Reading substitutions in a minibinder for a DinB-like protein

The target is a DinB-like domain-containing protein from Bacteria candidate phyla: MNFQERVIQMTSRNMEDLFRSARAVPKDKLEWKPVNNGRSALDQLQECAQAPTWFLSMLETRKPPQFDKDLMEKARAERATWKTIDECENVCRKNSERLFEVIKKFPDKDLDVKIALPFGKGMVMSMADIAMAHYWNTTYHLGQINFIQTLYGDLEMH

The starting design is a 63-residue minibinder: MTKKQRKLVVSPFQYMFGVRMMMPFFTEEEKEETKEMAKLLAKVLKENGLEEEGKAILKEVGL

Computed backbone of the complex, before any changes:
């Protein structure tokens, strides 16, 4: 199993875990924000559903994402329309299938190609790092959703 | 170990590694959101006898 195949396998398992855990969140907690500047479980699922399109674009172009304000606002407005866990999962699976086709065909020789991300210090990421990003993003949001569950009293490890 | 302690141990672990790997992609707004959630998680961990785990999470997010 090469790097590309292992990334797809690990990310697919993470997506299964994410949506299994998310389905344990009752409807009246789905949009609950634990703190003023915190994010709800639904907001995080919406991001996980859309984020594969961001990583796909970076892999196809070998260029950093566009952080244009208008594009980011349109992206946020689009993902805000996905109001249920089922809808978020359907979108996530569709976008992930497209991402996985790009990863599967990604040349080994290009995995070390690097881009600078537009942060304060200009973080440098390889195409291999970008190929892993959907795995790490779903790991992060799964941890957040598990934490939200503990805050309203759900201590099961779904 | 209790069910609550088990979940509180696993969740911080996932959170800490997820933050470490995703930080290059975070906007300043997302960094602030992450810090606020980390503060709340660290408080809950302290209240449940897991203060060192909470300190580790705060350190990971720069607090």
């Amino acid at each position: 199993m090469n790097f590309q195949e292992r990334v797809i396998q690990m990310t697919s398992r993470n997506m299964e875990d994410l949506f299994r855990s998310a389905r344990a969140v009752p409807k009246d907690k789905l949009e609950w924000k634990p703190v003023n500047n915190g994010r709800s479980a639904l907001d995080q699922l919406q991001e996980c559903a859309q984020a594969p399109t961001w990583f796909l674009s970076m892999l196809e172009t070998r260029k950093p994402p566009q952080f244009d304000k208008d594009l980011m606002e349109k992206a946020r407005a689009e993902r805000a329309t996905w109001k249920t866990i089922d809808e978020c999962e359907n979108v996530c699976r569709k976008n992930s299938e497209r991402l996985f086709e790009v990863i599967k065909k990604f040349p080994d020789k290009d995995l070390d190609v690097k881009i600078a991300l537009p942060f304060g210090k200009g973080m440098v990421m390889s195409m291999a790092d970008i190929a892993m990003a959907h795995y790490w993003n779903t790991t992060y949001h799964l941890g957040q959703i598990n934490f939200i569950q503990t805050l309203y009293g759900d201590l099961e490890m779904h | 170990m209790t069910k609550k302690q088990r979940k509180l141990v696993v969740s911080p672990f996932q959170y800490m590694f997820g933050v470490r790997m995703m930080m290059p992609f975070f906007t300043e707004e997302e960094k602030e959101e992450t810090k606020e959630m980390a503060k709340l998680l660290a408080k809950v961990l302290k209240e449940n006898g897991l203060e060192e785990e909470g300190k580790a999470i705060l350190k990971e997010v720069g607090l």

The site is largely helical. It includes a target stretch from Trp136 to Leu151, the loop after it ending at Met157, a nonpolar patch around Phe55, Leu117 and Met125, and a loop bearing Pro34 and Val35. Two binder helices, joined by a short loop, lie against it. All structures and effects described here come from computer modelling rather than measurement. Each trial alters the binder and is compared with the reference, the best design so far.

1. What does K7R do to a first-helix lysine that lies against target Asn146, Thr150 and Leu155 to Met157, and hydrogen-bonds to Gln149 and the backbone of Asp154 and Glu156? It is predicted to boost binding, and the variant becomes the reference. Arginine keeps most of these contacts but trades the Asp154 backbone bond for one to Asn146. Its broad guanidinium group may bridge the target's helix and loop better.

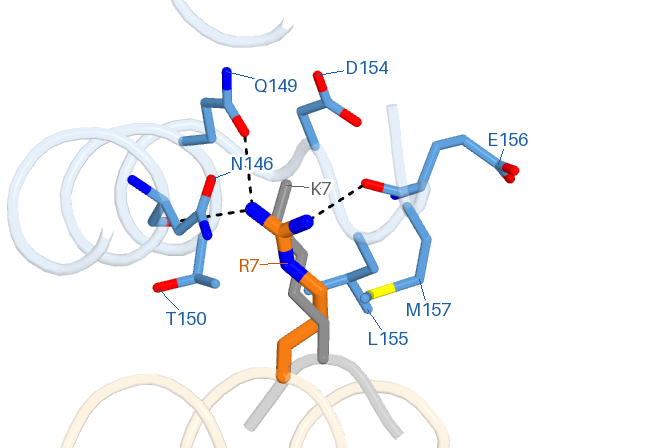
K7R beside target Asn146, Gln149, Thr150 and Asp154 to Met157, with the old side chain gray, the new one orange and target residues blue. Here and below, any dashes link polar atoms that lie close in one sampled model; a bond that most other predictions lack is treated as absent in the text.

2. Can M21L serve where a first-helix methionine rests on target Asp129 and Trp136? The variant is predicted to bind worse and is set aside. Leucine touches only Trp136, suggesting that the longer, unbranched methionine covers this surface better.

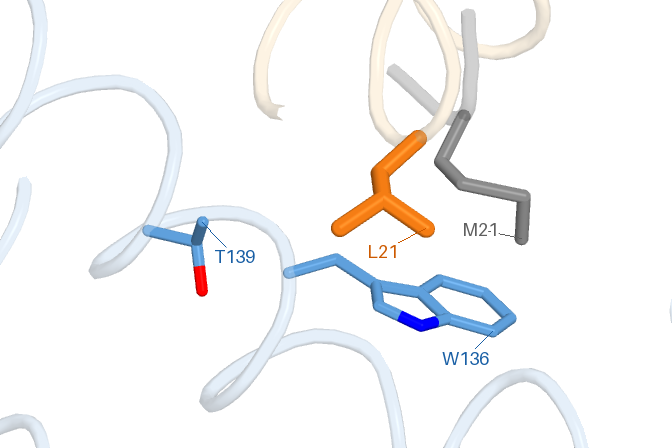
M21L near target Trp136 and Thr139, with the old binder overlaid on the new pose.

3. Next door, Met22 nestles against target Phe55 and Asn137, so what follows from M22N? Predicted affinity decreases sharply, and the reference stands. The model finds no reliable placement for the variant. A short polar amide is probably a poor replacement for a greasy chain beside an aromatic ring.

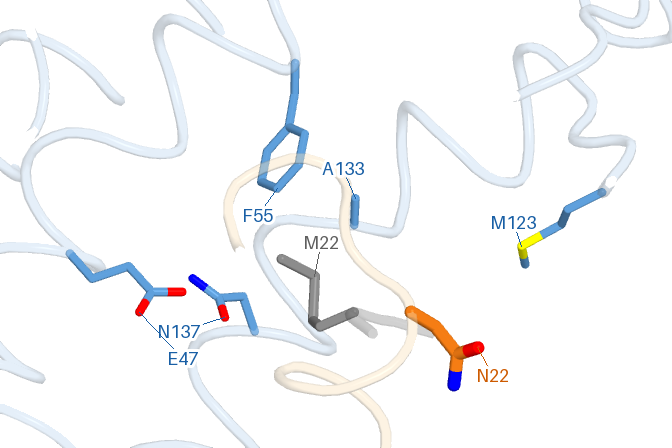
M22N overlaid on the earlier pose, with target Glu47, Phe55, Met123, Ala133 and Asn137.

4. Does E36Q matter, given that this second-helix glutamate only grazes target Val35, Asn36 and Asn37? It is predicted to destabilize the complex greatly and is dropped. No dependable binding arrangement emerges. The glutamate's faint contacts do not explain so large an effect from removing its charge.

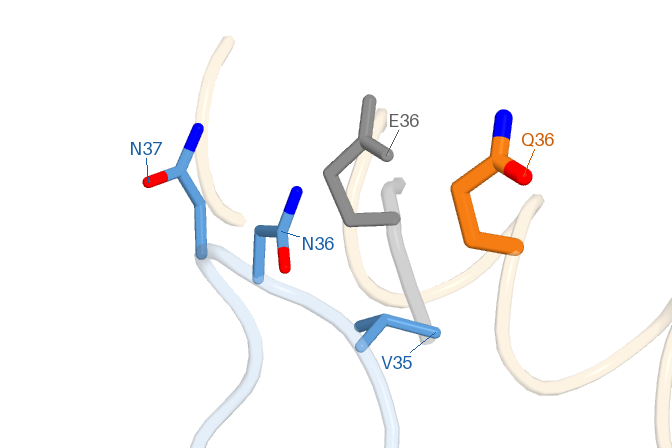
E36Q beside target Val35, Asn36 and Asn37.

5. How does L8F+E30D fare, when Leu8 leans on target Phe147, and Glu30 forms a salt bridge with target Arg79 while lying near the like-charged Glu47? The predicted effect is strongly negative, so neither substitution is kept. The complex is too uncertain for its contacts to be read. A ring might crowd position 8, or the shorter aspartate might miss Arg79, but the two cannot be separated.

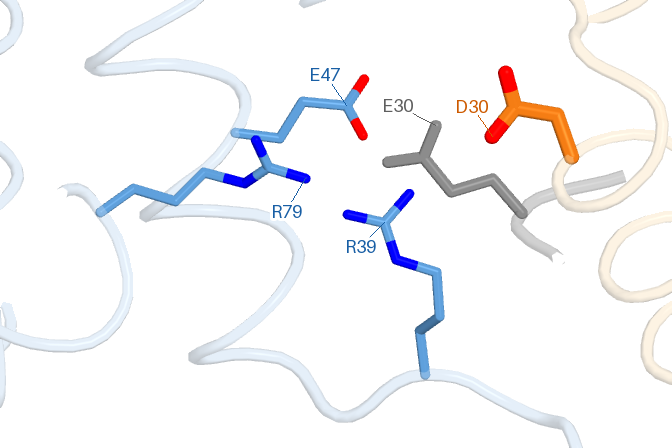
E30D with target Arg39, Glu47 and Arg79.

6. What about L8Y+T34Y, which replaces the same leucine and a second-helix threonine that just brushes target Tyr140? The pair is predicted to diminish binding severely, leaving the reference in place. The binder's position cannot be modelled with confidence. Both substitutions add bulk, and either could hold a helix away from the target.

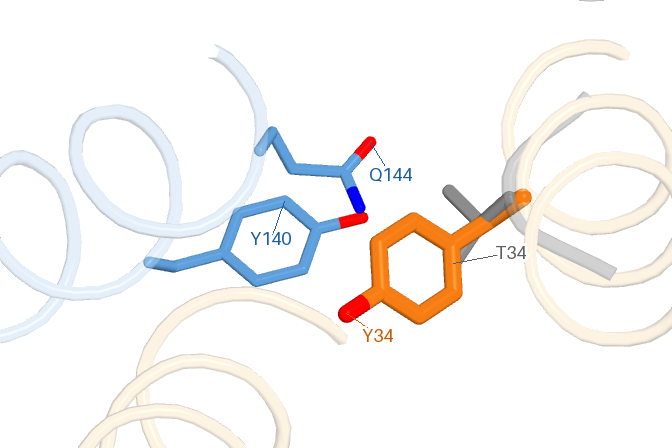
T34Y overlaid on the earlier pose, beside target Tyr140 and Gln144.

7. Gln14 lies on target Thr139 and Gly143, and Phe25 on target Phe55, Met58 and Met125, so how does Q14L+F25W turn out? It is predicted to bind far worse and is discarded. No trustworthy pose results. Tryptophan may overfill the nonpolar patch, while leucine lacks glutamine's capacity for hydrogen bonding; either could be responsible.

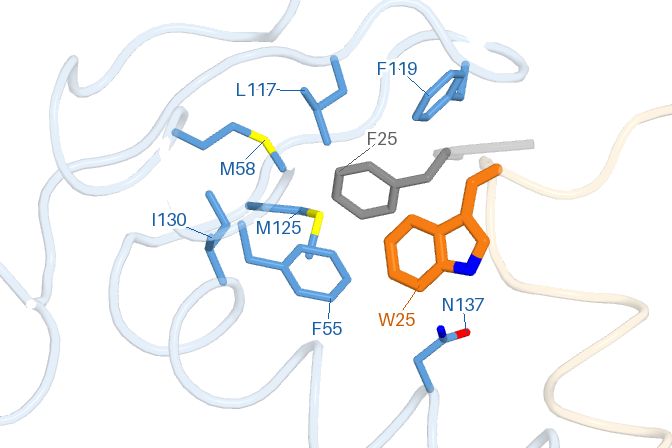
F25W among target Phe55, Met58, Leu117, Phe119, Met125, Ile130 and Asn137.

8. What happens with E33P, at a second-helix glutamate that touches target Asn37 and Arg39, pairs with Arg76 and sits near the like-charged Asp43? Predicted affinity decreases, and the reference is unchanged. Proline touches target Asn37 and Gly38 but cannot form the salt bridge. That loss, along with proline's tendency to disrupt helices, may outweigh any relief from repulsion.

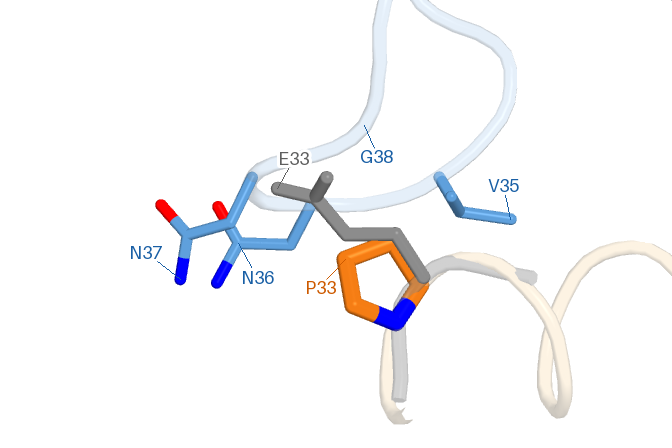
E33P near target Val35 to Gly38, with the old binder overlaid on the new pose.

9. And how does E30P play out, earlier in that helix, where glutamate lies near target Glu47 and pairs with Arg79? It is predicted to destabilize the complex severely and goes no further. With no credible pose to inspect, the cause is uncertain. The salt bridge is necessarily lost, but proline may also distort the backbone that positions the helix.

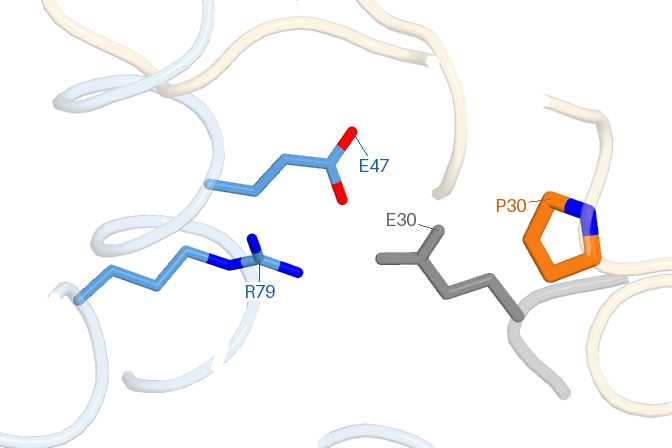
E30P overlaid on the earlier pose, with target Glu47 and Arg79.

10. Where does Q14T+G18L lead, with Gln14 against target Thr139 and Gly143, and Gly18 scarcely meeting target Trp136 and Tyr140? The predicted effect is heavily negative, and the pair is rejected. The variant has no well-defined place on the target. Glycine may mark a spot with no room for leucine, though shortening residue 14 could matter as much.

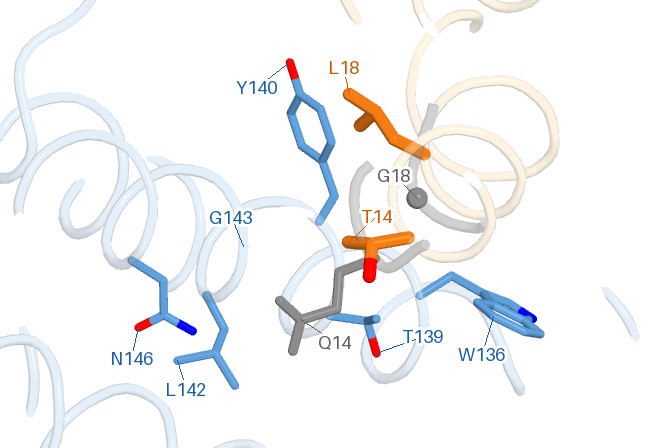
Q14T+G18L overlaid on the earlier pose, with target Trp136, Thr139, Tyr140, Leu142, Gly143 and Asn146.

11. What comes of K4V, near the start of the first helix, where lysine rests on target Leu155? It is predicted to diminish binding, so lysine stays. Valine still touches Leu155, leaving the local contacts uninformative. Its weaker helix preference might contribute, as might the loss of a distant salt bridge between binder Glu29 and target Arg76.

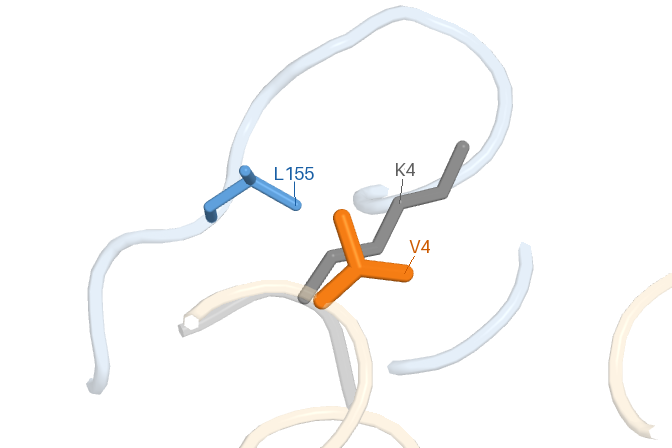
K4V beside target Leu155.

12. Leu41 in the second helix presses on target Phe147, so what does L41M change? Predicted affinity increases greatly, making this the new reference. Methionine keeps Phe147 and also reaches target Gln144, while binder Ser11 gains contacts with target Asn146 and Phe147. The flexible chain may let both helices settle more closely around that ring.

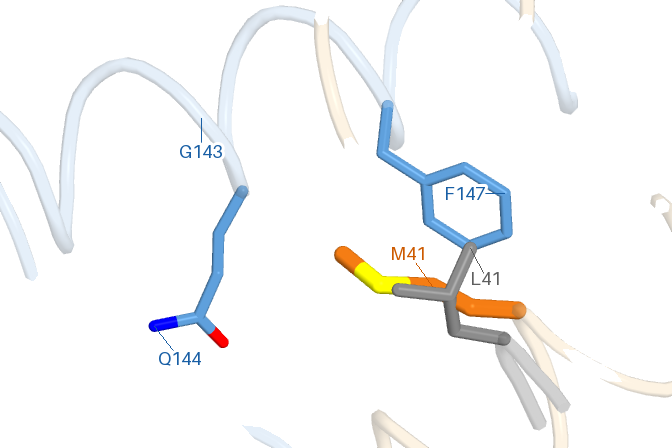
L41M with target Gly143, Gln144 and Phe147.

13. What is the effect of V19A, which trims a first-helix valine lying on target Tyr140? It is predicted to stabilize the complex and is carried into the reference. Alanine still touches Tyr140, so a methyl group appears sufficient, and it suits a helix better than valine. Binder Met41 loses its Gln144 contact, which suggests that this contact alone does not account for trial 12.

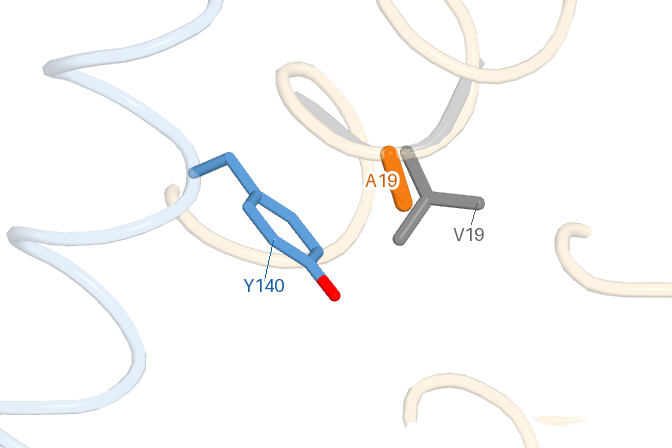
V19A beside target Tyr140.

14. How does L8M compare, now that Leu8 sits against target Thr150? Predicted binding is essentially unchanged, and the reference keeps leucine. Methionine leaves Thr150 and only skims target Leu155. The Thr150 contact therefore seems dispensable, at least with a similarly sized nonpolar replacement.

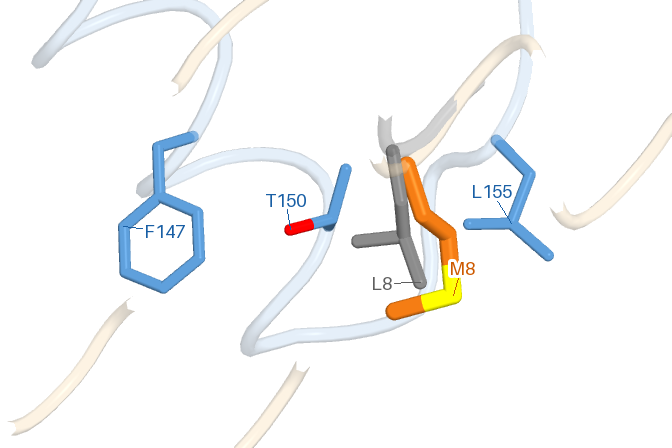
L8M with target Phe147, Thr150 and Leu155.

15. What results from S11M+A19L, where Ser11 meets target Gly143, Asn146 and Phe147, and Ala19 meets target Tyr140? The variant is predicted to bind worse and is not retained. Met11 touches Gly143 and Phe147 but loses Asn146, and Leu19 finds no partner beyond Tyr140. Excess bulk at position 19 would fit trial 13, although position 11 could equally be the cause.

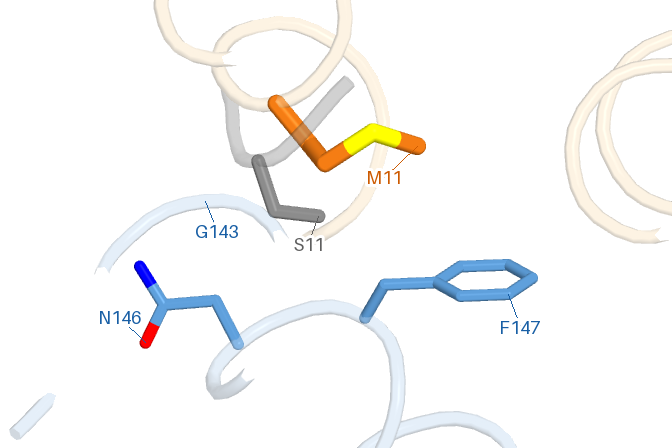
S11M with target Gly143, Asn146 and Phe147.

16. Does T27D make a difference in the binder's connecting loop, where threonine touches target Phe119? The predicted effect is neutral, so threonine remains. Aspartate touches the same ring. A loop position like this may be exposed enough to carry a charge at little cost.

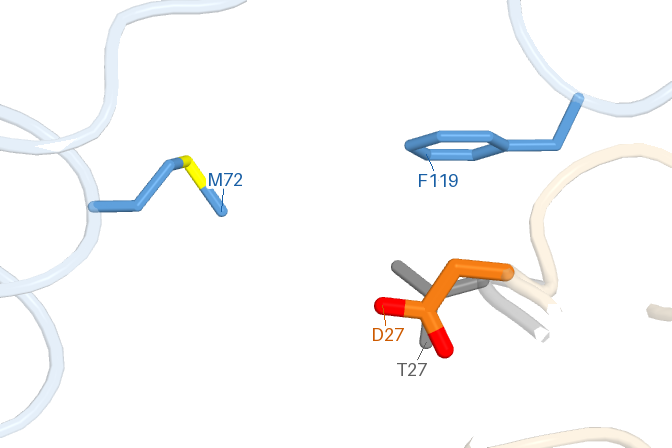
T27D with target Met72 and Phe119.

17. How does V10R+Y15F do, when Val10 hardly reaches target Met157, and Tyr15 lies across target Tyr140, Gly143 and Gln144? The pair is predicted to boost binding, and both substitutions enter the reference. Arg10 now lies against Met157, Phe15 keeps the tyrosine's partners, and binder Met41 regains target Gln144. Arginine's reach may help, as may shedding a hydroxyl that made no hydrogen bond to the target, but neither is tested alone.

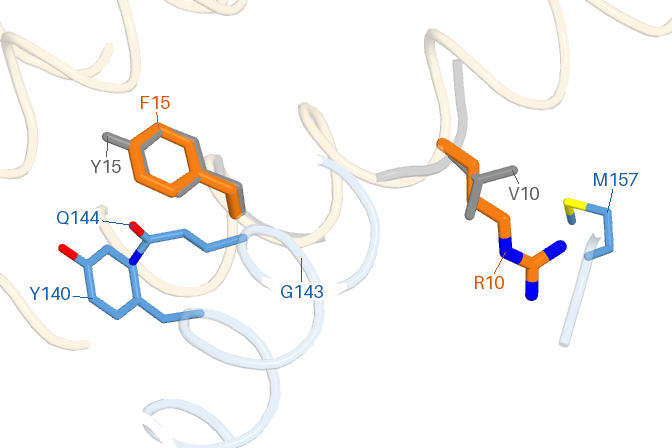
V10R+Y15F with target Tyr140, Gly143, Gln144 and Met157.

18. What does E30L bring, replacing a glutamate that still lies near target Glu47 but no longer pairs with Arg79? Predicted affinity holds about steady, and the reference is retained. Leucine removes the like-charge pairing yet makes only glancing contact with target Arg39 and Tyr140. The charge seems unimportant in this design, hinting that proline's effect in trial 9 came through the backbone.

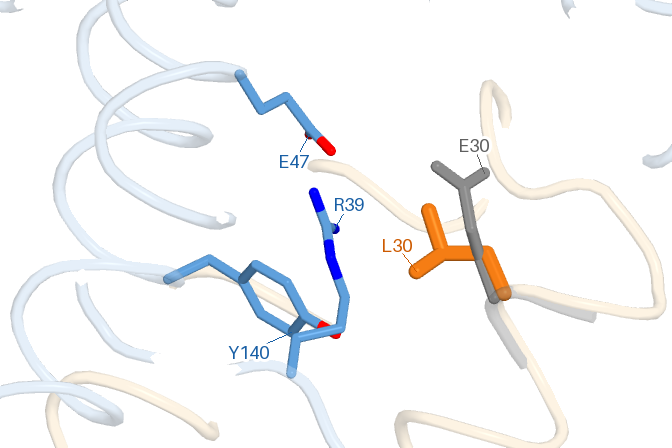
E30L with target Arg39, Glu47 and Tyr140.

The best design overall is the one from trial 17, which carries K7R+V10R+Y15F+V19A+L41M. Its interface is modelled with confidence, and it is predicted to bind far better than the start: MTKKQRRLVRSPFQFMFGARMMMPFFTEEEKEETKEMAKLMAKVLKENGLEEEGKAILKEVGL

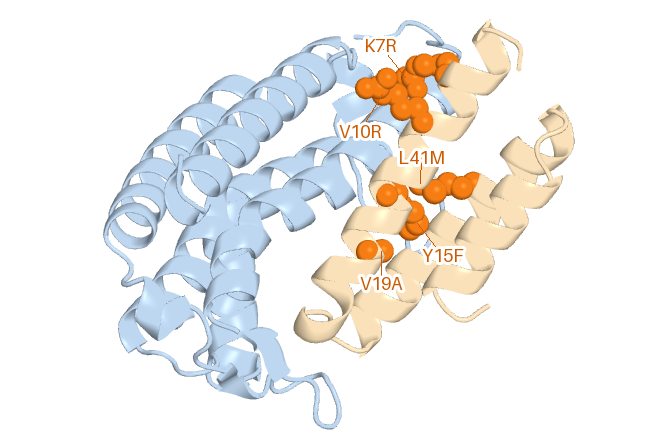
The final complex, with the target pale blue, the binder pale orange and side chains that differ from the start shown as orange spheres.

For this target, the predictions favor a mostly nonpolar binding face with a polar anchor at one end. That anchor is binder Arg7, hydrogen-bonded to target Gln149 and the backbone of Asn146 and Glu156, with binder Gln14 also bonding to Asn146. Around target Phe147, they favor flexible methionine at position 41, alongside binder Met37, Leu40 and Val44. Against target Tyr140, they favor small alanine at 19 and accommodate phenylalanine at 15, which is favored jointly with arginine at 10. Binder Met21, Met22 and Phe25 cover the surface from target Trp136 to Phe55 and Met125.

The predictions disfavor leucine at binder position 21, asparagine at 22, valine at 4, glutamine at 36 and proline at 30 or 33. Added bulk at 8, 11, 18, 19, 25 and 34 and replacement of Gln14 also deserve caution, though that evidence comes only from paired substitutions. Methionine at 8, aspartate at 27 and leucine at 30 are predicted to be tolerated, without gain.